# Fitting a minibinder to an RGS domain

A tyrosine stands near the end of a helix in our target, the RGS domain-containing protein from Wallemia ichthyophaga. Its side chain offers both an aromatic face and a hydroxyl group.

Target sequence: MSTPTTEQIGTMRGTLGVIMGDGKGRRKFCFYLREQERSMENLEFVMWFEDHYHRSSHILPHEASSSLRKYFARKSAHELNLDANVKVNVVDTAHMLIKQHLPTPLCIFQPAYLTCCSLLEYSSIPAYKAHKKTHKKNQGCSRHLIRSIREVFSKKK

The starting design is a 65-residue minibinder with two helices: MVTRKEERELYRAQRKFLRLARRASKGGTLTPEQRAELRAAYSEFIRLDDAEWARRRRERRRRRR

All complexes here are computer models, and all binding outcomes are predictions rather than measurements. Each variant mutates the working design, the best binder so far, and is compared with it. At the outset, the binder has no reliable placement on the target.

## Variant 1

What does R35Q+L38F+Y42M+F45H do to the binder's second helix?

Prediction: The variant ranks worse. Neither design docks convincingly, so contacts cannot explain the difference.

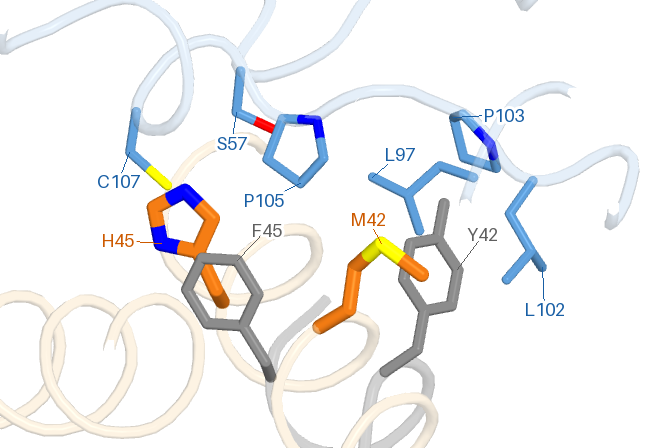
Y42M and F45H with target L97, P105 and C107; in close-ups, old side chains are gray, new ones orange and target residues blue. Here and below, any dashes link polar atoms that lie close in one sampled model; the discussion ignores those that don't recur across predictions.

## Variant 2

How does Q14F+F17M+Y42M+E52W, spanning both helices, compare?

Prediction: The set is deleterious. It redistributes aromatic rings, but the binder's position stays uncertain and no single mutation can be blamed.

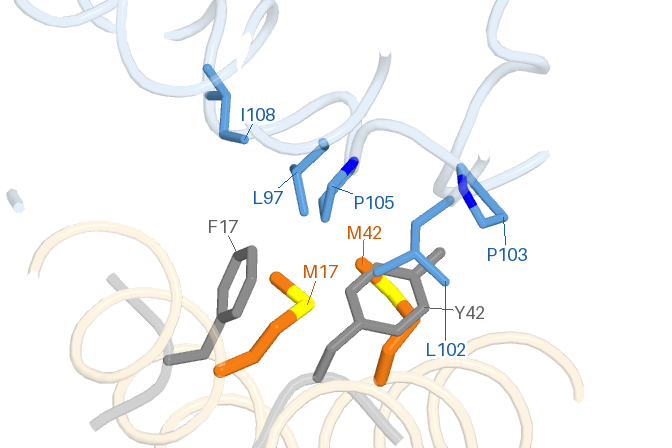
Y42M and F17M with target L97, P105 and I108.

## Variant 3

What about A24G+R35Y, one mutation in each helix?

Prediction: The pair is neutral. A methyl group goes and a ring replaces a charge, still without a dependable binding mode.

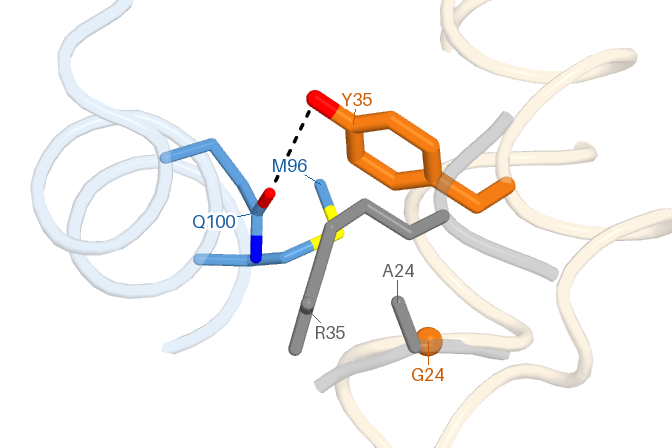
R35Y and A24G with target M96 and Q100.

## Variant 4

What follows from Q14V+R22T+F45Y+R55E, which lowers the net positive charge?

Prediction: Affinity decreases in the model. The placement remains unresolved, leaving the cause unclear.

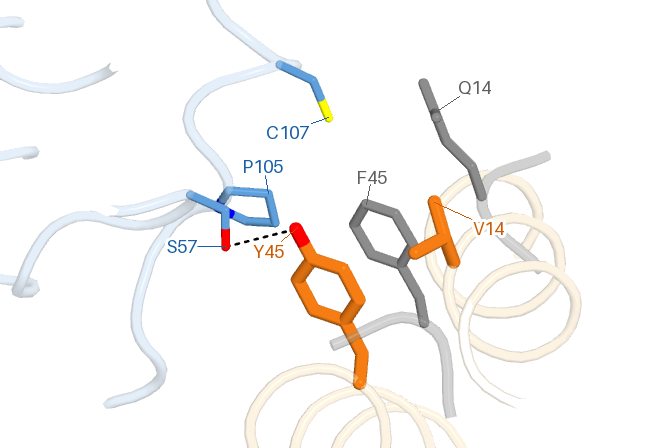
F45Y and Q14V with target S57, P105 and C107.

## Variant 5

What happens with W53H, a smaller ring in the second helix?

Prediction: The variant ranks far better and becomes the working design. The binder now settles on the target, its H53 lying against target Y53 and hydrogen bonding to that residue's backbone. Histidine plausibly combines the size and polar geometry needed at this helix end, where tryptophan may be too bulky.

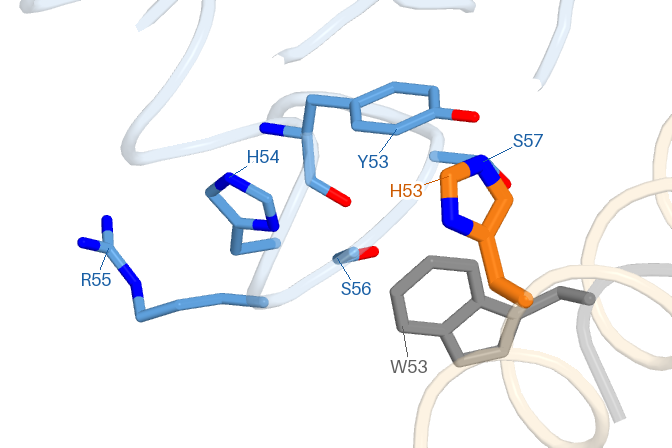
W53H with target Y53, S56 and S57.

## Variant 6

How does H53Y fare at the same position?

Prediction: It is strongly deleterious. The binder's tyrosine gives up target Y53, instead hydrogen bonding to the backbone of target H54, R55 and S56 and resting against S56 and S57. Binder F17 gains target L97, while binder D49 loses its packing with target S57. The longer ring may hold the helix in a less favorable position despite its new bonds.

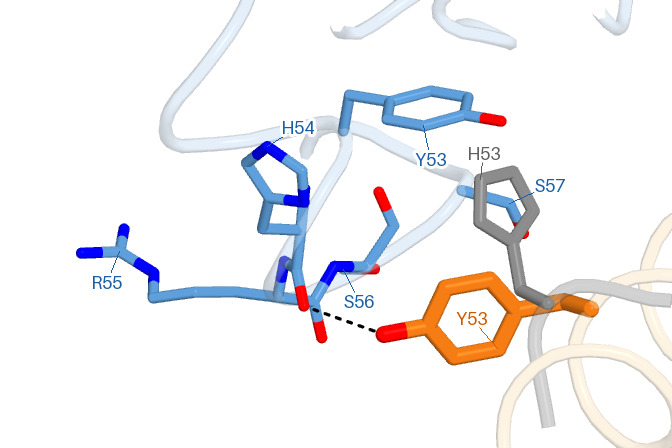
H53Y with target Y53, H54, R55, S56 and S57.

## Variant 7

What is the effect of A21V+D50T, placing a branched side chain in each helix?

Prediction: The pair ranks worse. Binder V21 presses against target T93 and M96, which alanine only grazed, but T50 loses aspartate's hydrogen bonds to target S57 and H58. The binder shifts: its F17 trades target P105 for T93, M96 and L97, and its I46 and D49 lose packing. The rearrangement may outweigh the local gain.

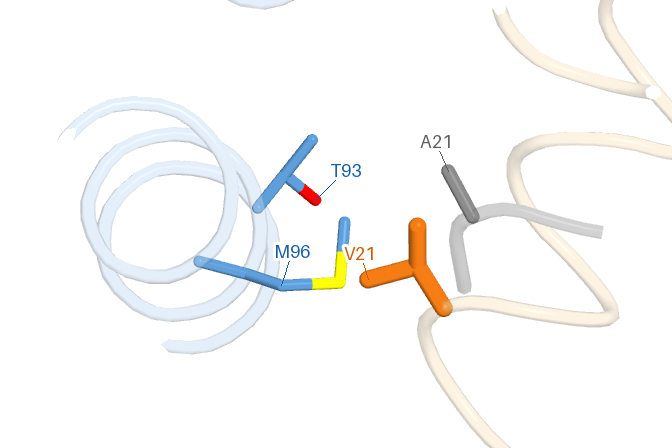
A21V with target T93 and M96.

## Variant 8

Where does R35Q+D50V+R56E+R57Q, removing three second-helix arginines, leave the design?

Prediction: Modelled affinity increases, and all four mutations carry forward. Binder Q35 hydrogen bonds to target Q100, where arginine had no steady partner. Binder E56 keeps arginine's hydrogen bond to target Y53, adds one to T6 and nestles against both. Binder Q57 remains peripheral.

Binder V50 forfeits the bonds to target S57 and H58, so these appear dispensable, and binder F17 moves from target P105 and I108 to T93 and L97. The new polar contacts may account for the gain, though no mutation is isolated.

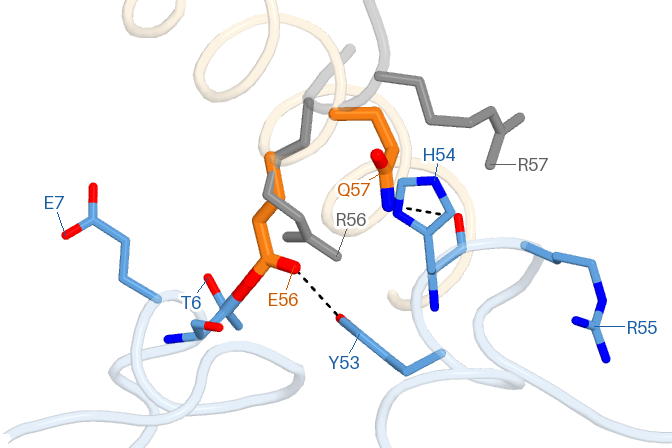
R56E and R57Q with target T6, Y53 and H54.

## Variant 9

Does Y11W, enlarging a first-helix ring, matter?

Prediction: It is neutral. Tyrosine skims target S2 and tryptophan skims P4, so neither has much hold. Binder E52 leaves target T6 without evident cost.

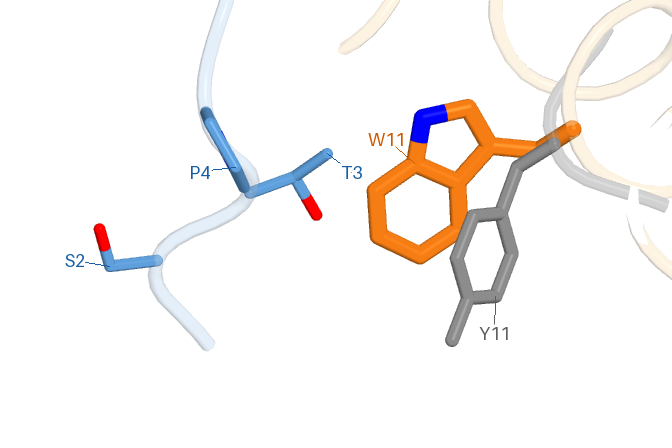
Y11W with target S2, T3 and P4.

## Variant 10

What comes of R22F+Y42M+F45M+R60S?

Prediction: The variant ranks far worse and no longer docks reliably. Binder Y42 had covered target L97, L102 and P105 and hydrogen bonded to the P103 backbone, while binder F45 met target P105 and C107. Flexible methionines replace neither ring and cannot supply the hydroxyl. That seems the likelier cause, since both arginines made only glancing contact.

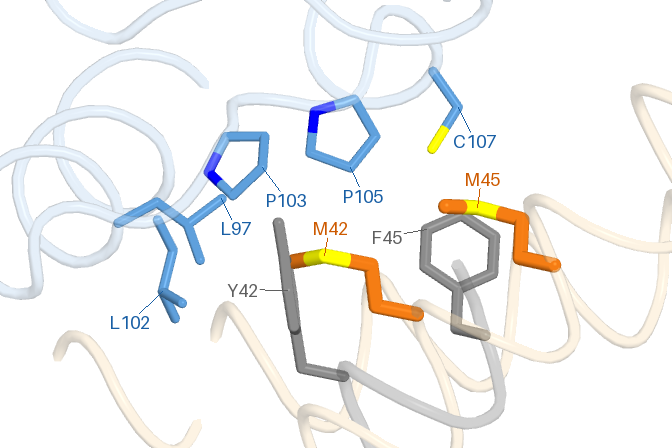
Y42M and F45M with target L97, P103, P105 and C107.

## Variant 11

How does the second helix respond to L38P?

Prediction: Computed affinity decreases sharply, and the placement becomes uncertain. Leucine rested against target M96. Proline lacks its reach and its backbone hydrogen bond donor, so it probably disturbs both the contact and the helix.

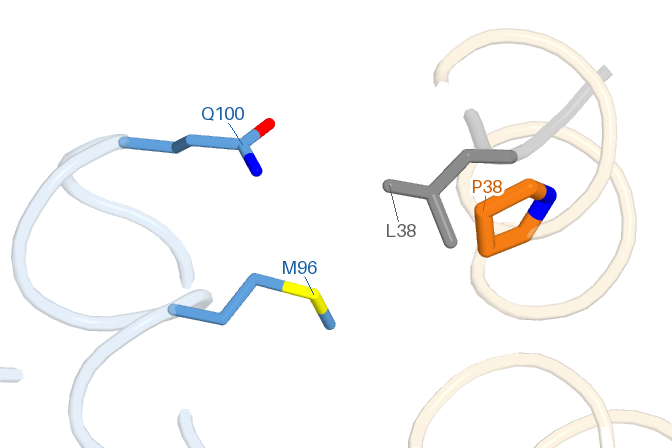
L38P with target M96 and Q100.

## Variant 12

What does A21F+S25H+D49Q+R55L bring?

Prediction: The set is highly deleterious, with no stable docking. Small binder residues A21 and S25 lay near target D92, T93 and M96, where rings may not fit. Binder D49's hydrogen bond to target S57 and R55's light contact with target T6 are also at stake, so crowding is only one candidate.

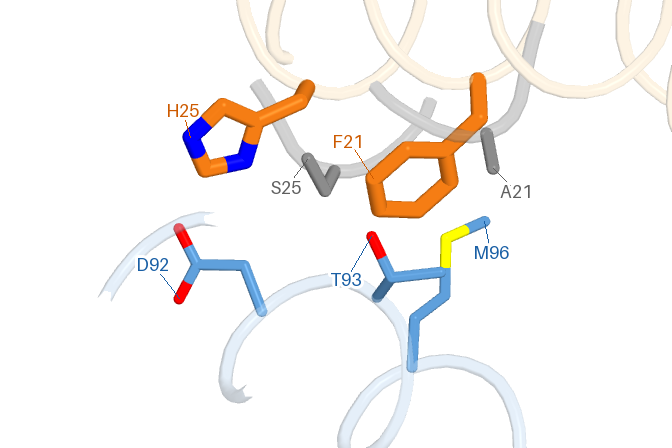
A21F and S25H with target D92, T93 and M96.

## Variant 13

What if F45R exchanges a second-helix ring for a charge?

Prediction: It ranks much worse. Arginine retains target C107 but loses P105, suggesting that this nonpolar patch prefers phenylalanine's flat face. Farther away, the binder loses its D49 hydrogen bond to target S57, its E52 contact with T6 and its R63 salt bridge to E7.

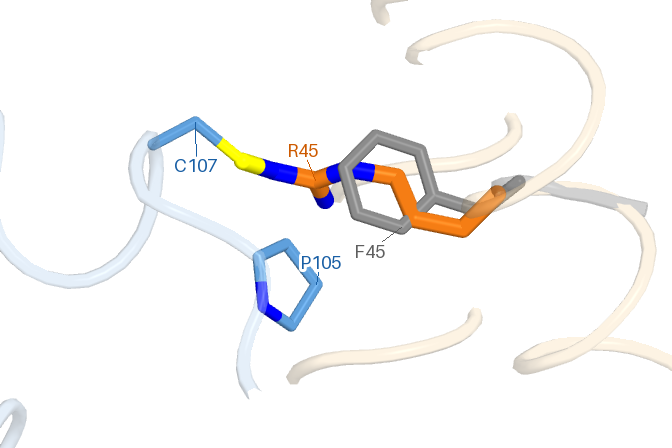
F45R with target P105 and C107.

## Variant 14

How does Y11F+V50R+E52K+R55H compare?

Prediction: The ranking hardly moves. Binder R50 leans on target H58 more than valine did, and binder R60 gains target H54. In exchange, binder K52 only brushes target I9 where glutamate met T6, and binder D49 loses its bond to target S57. Binder positions 11 and 55 shed faint contacts. These changes may be minor, or may cancel.

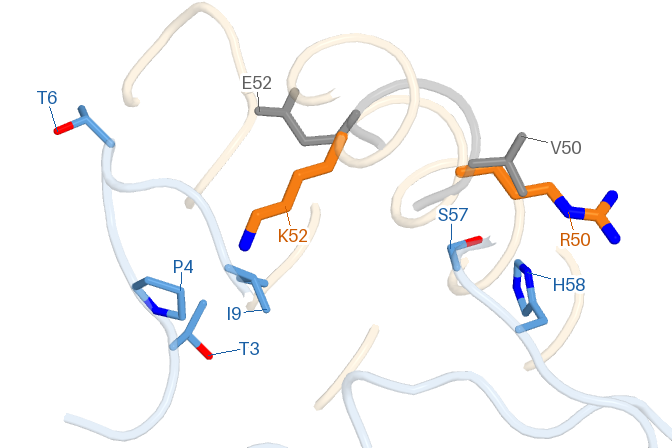
E52K and V50R with target T6, I9 and H58.

## Variant 15

What does Q57W do late in the second helix?

Prediction: It is strongly deleterious, and the binder loses its defined position. Glutamine only grazed target Y53 and H54, so lost contacts explain little. Tryptophan may crowd the neighboring binder H53, one turn away.

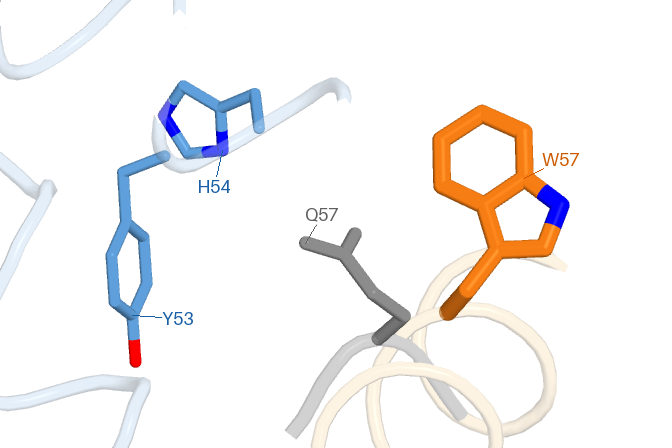
Q57W with target Y53 and H54.

## Variant 16

What results from H53N+R60H?

Prediction: The pair ranks far worse, without a trustworthy placement. Binder H53 had bonded to the target Y53 backbone and fitted against Y53, S56 and S57, whereas binder R60 merely skimmed target T11 and H54. Asparagine can hydrogen bond but has no ring, a plausible cause, though R60H may contribute.

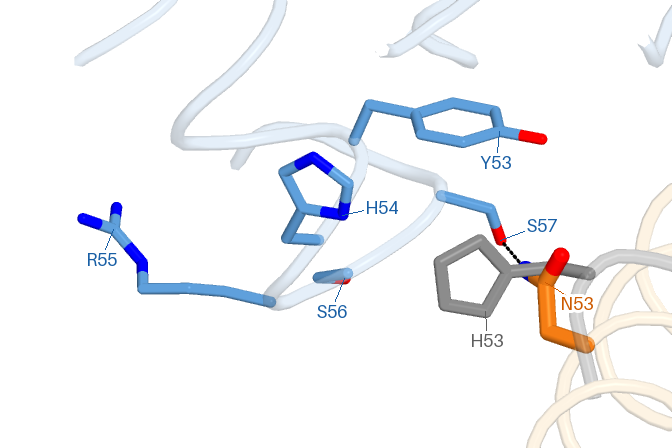
H53N with target Y53, S56 and S57.

## Variant 17

What happens when Y11Q+L20V trims two first-helix side chains?

Prediction: The pair is beneficial and joins the working design. Neither new residue has a steady target contact, and tyrosine's light touch on target S2 disappears. Elsewhere, binder F17 exchanges target T93 for P105, binder A24 meets target M96, and binder R39 hydrogen bonds to the target Q100 backbone. The benefit seems indirect, perhaps a better seating of the helices.

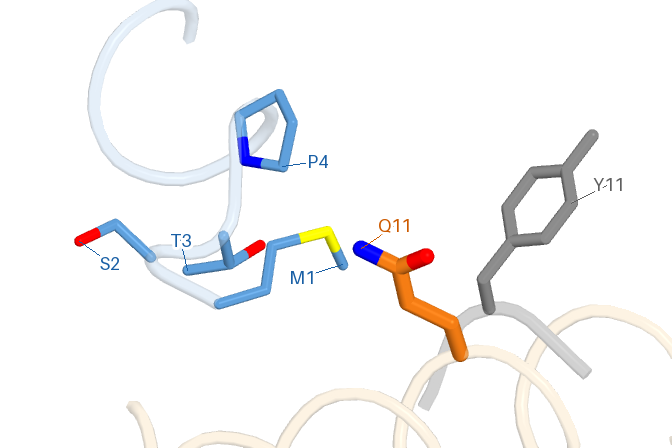
Y11Q with target S2, T3 and P4.

## Variant 18

What does the charge reversal E7R do early in the first helix?

Prediction: Expected affinity is essentially unchanged, and the mutation is not kept. The binder's glutamate had no steady partner, while arginine forms a salt bridge with the target's own E7. Such a pair may gain little over contact with water.

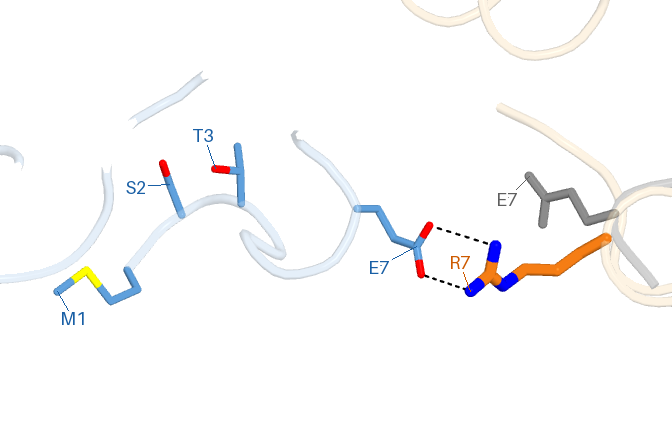
E7R with target T3 and E7.

## Variant 19

How does R23K+S25A fare in the first helix?

Prediction: It is neutral, so the working design stays. Neither arginine nor lysine at binder position 23 engages the target. Binder A25 keeps serine's contact with target D92 but loses M96, suggesting that the hydroxyl is optional.

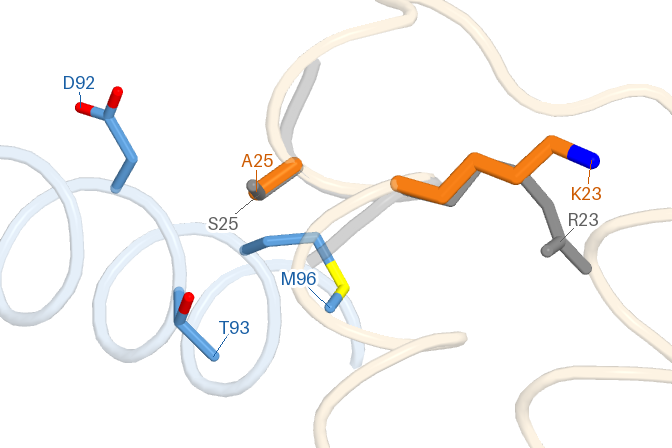
S25A and R23K with target D92 and M96.

## What the predictions favor

The best design carries Y11Q+L20V+R35Q+D50V+W53H+R56E+R57Q. It ranks far better than the start, with a confidently modelled interface.

Final sequence: MVTRKEERELQRAQRKFLRVARRASKGGTLTPEQQAELRAAYSEFIRLDVAEHAREQRERRRRRR

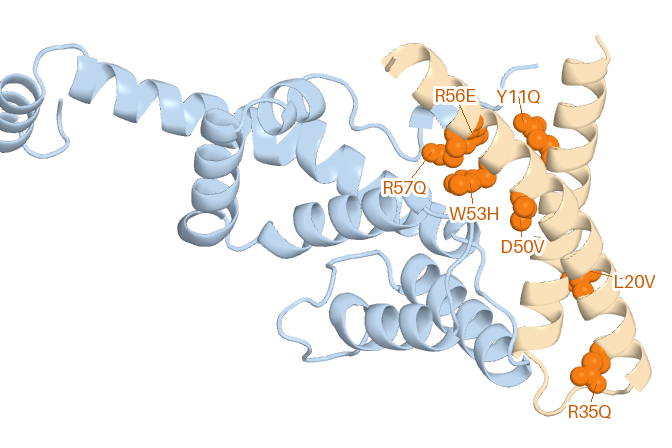
The final complex, with the target pale blue, the binder pale orange and side chains that differ from the start as orange spheres.

The predictions favor a compact polar ring at binder position 53, where histidine meets the target Y53 backbone and lies against Y53, S56 and S57. Polar partners surround it: binder E56 for target T6 and Y53, and binder D49 for target S57, although that last bond can go in a neutral variant.

The target's nonpolar patch around L97, P105 and C107 favors aromatic and aliphatic cover from binder F17, Y42, F45 and I46, with Y42 also bonding to the target P103 backbone. Binder L38 and the small A24 and S25 meet target M96, while binder Q35 and R39 hydrogen bond to target Q100.

On the binder, the models argue against larger rings at 53, tryptophan at 57, proline at 38 and arginine at 45. Combined mutations also suggest caution with asparagine at 53, methionine at 42 and bulk at 21 and 25. Extra contacts alone do not guarantee higher predicted affinity.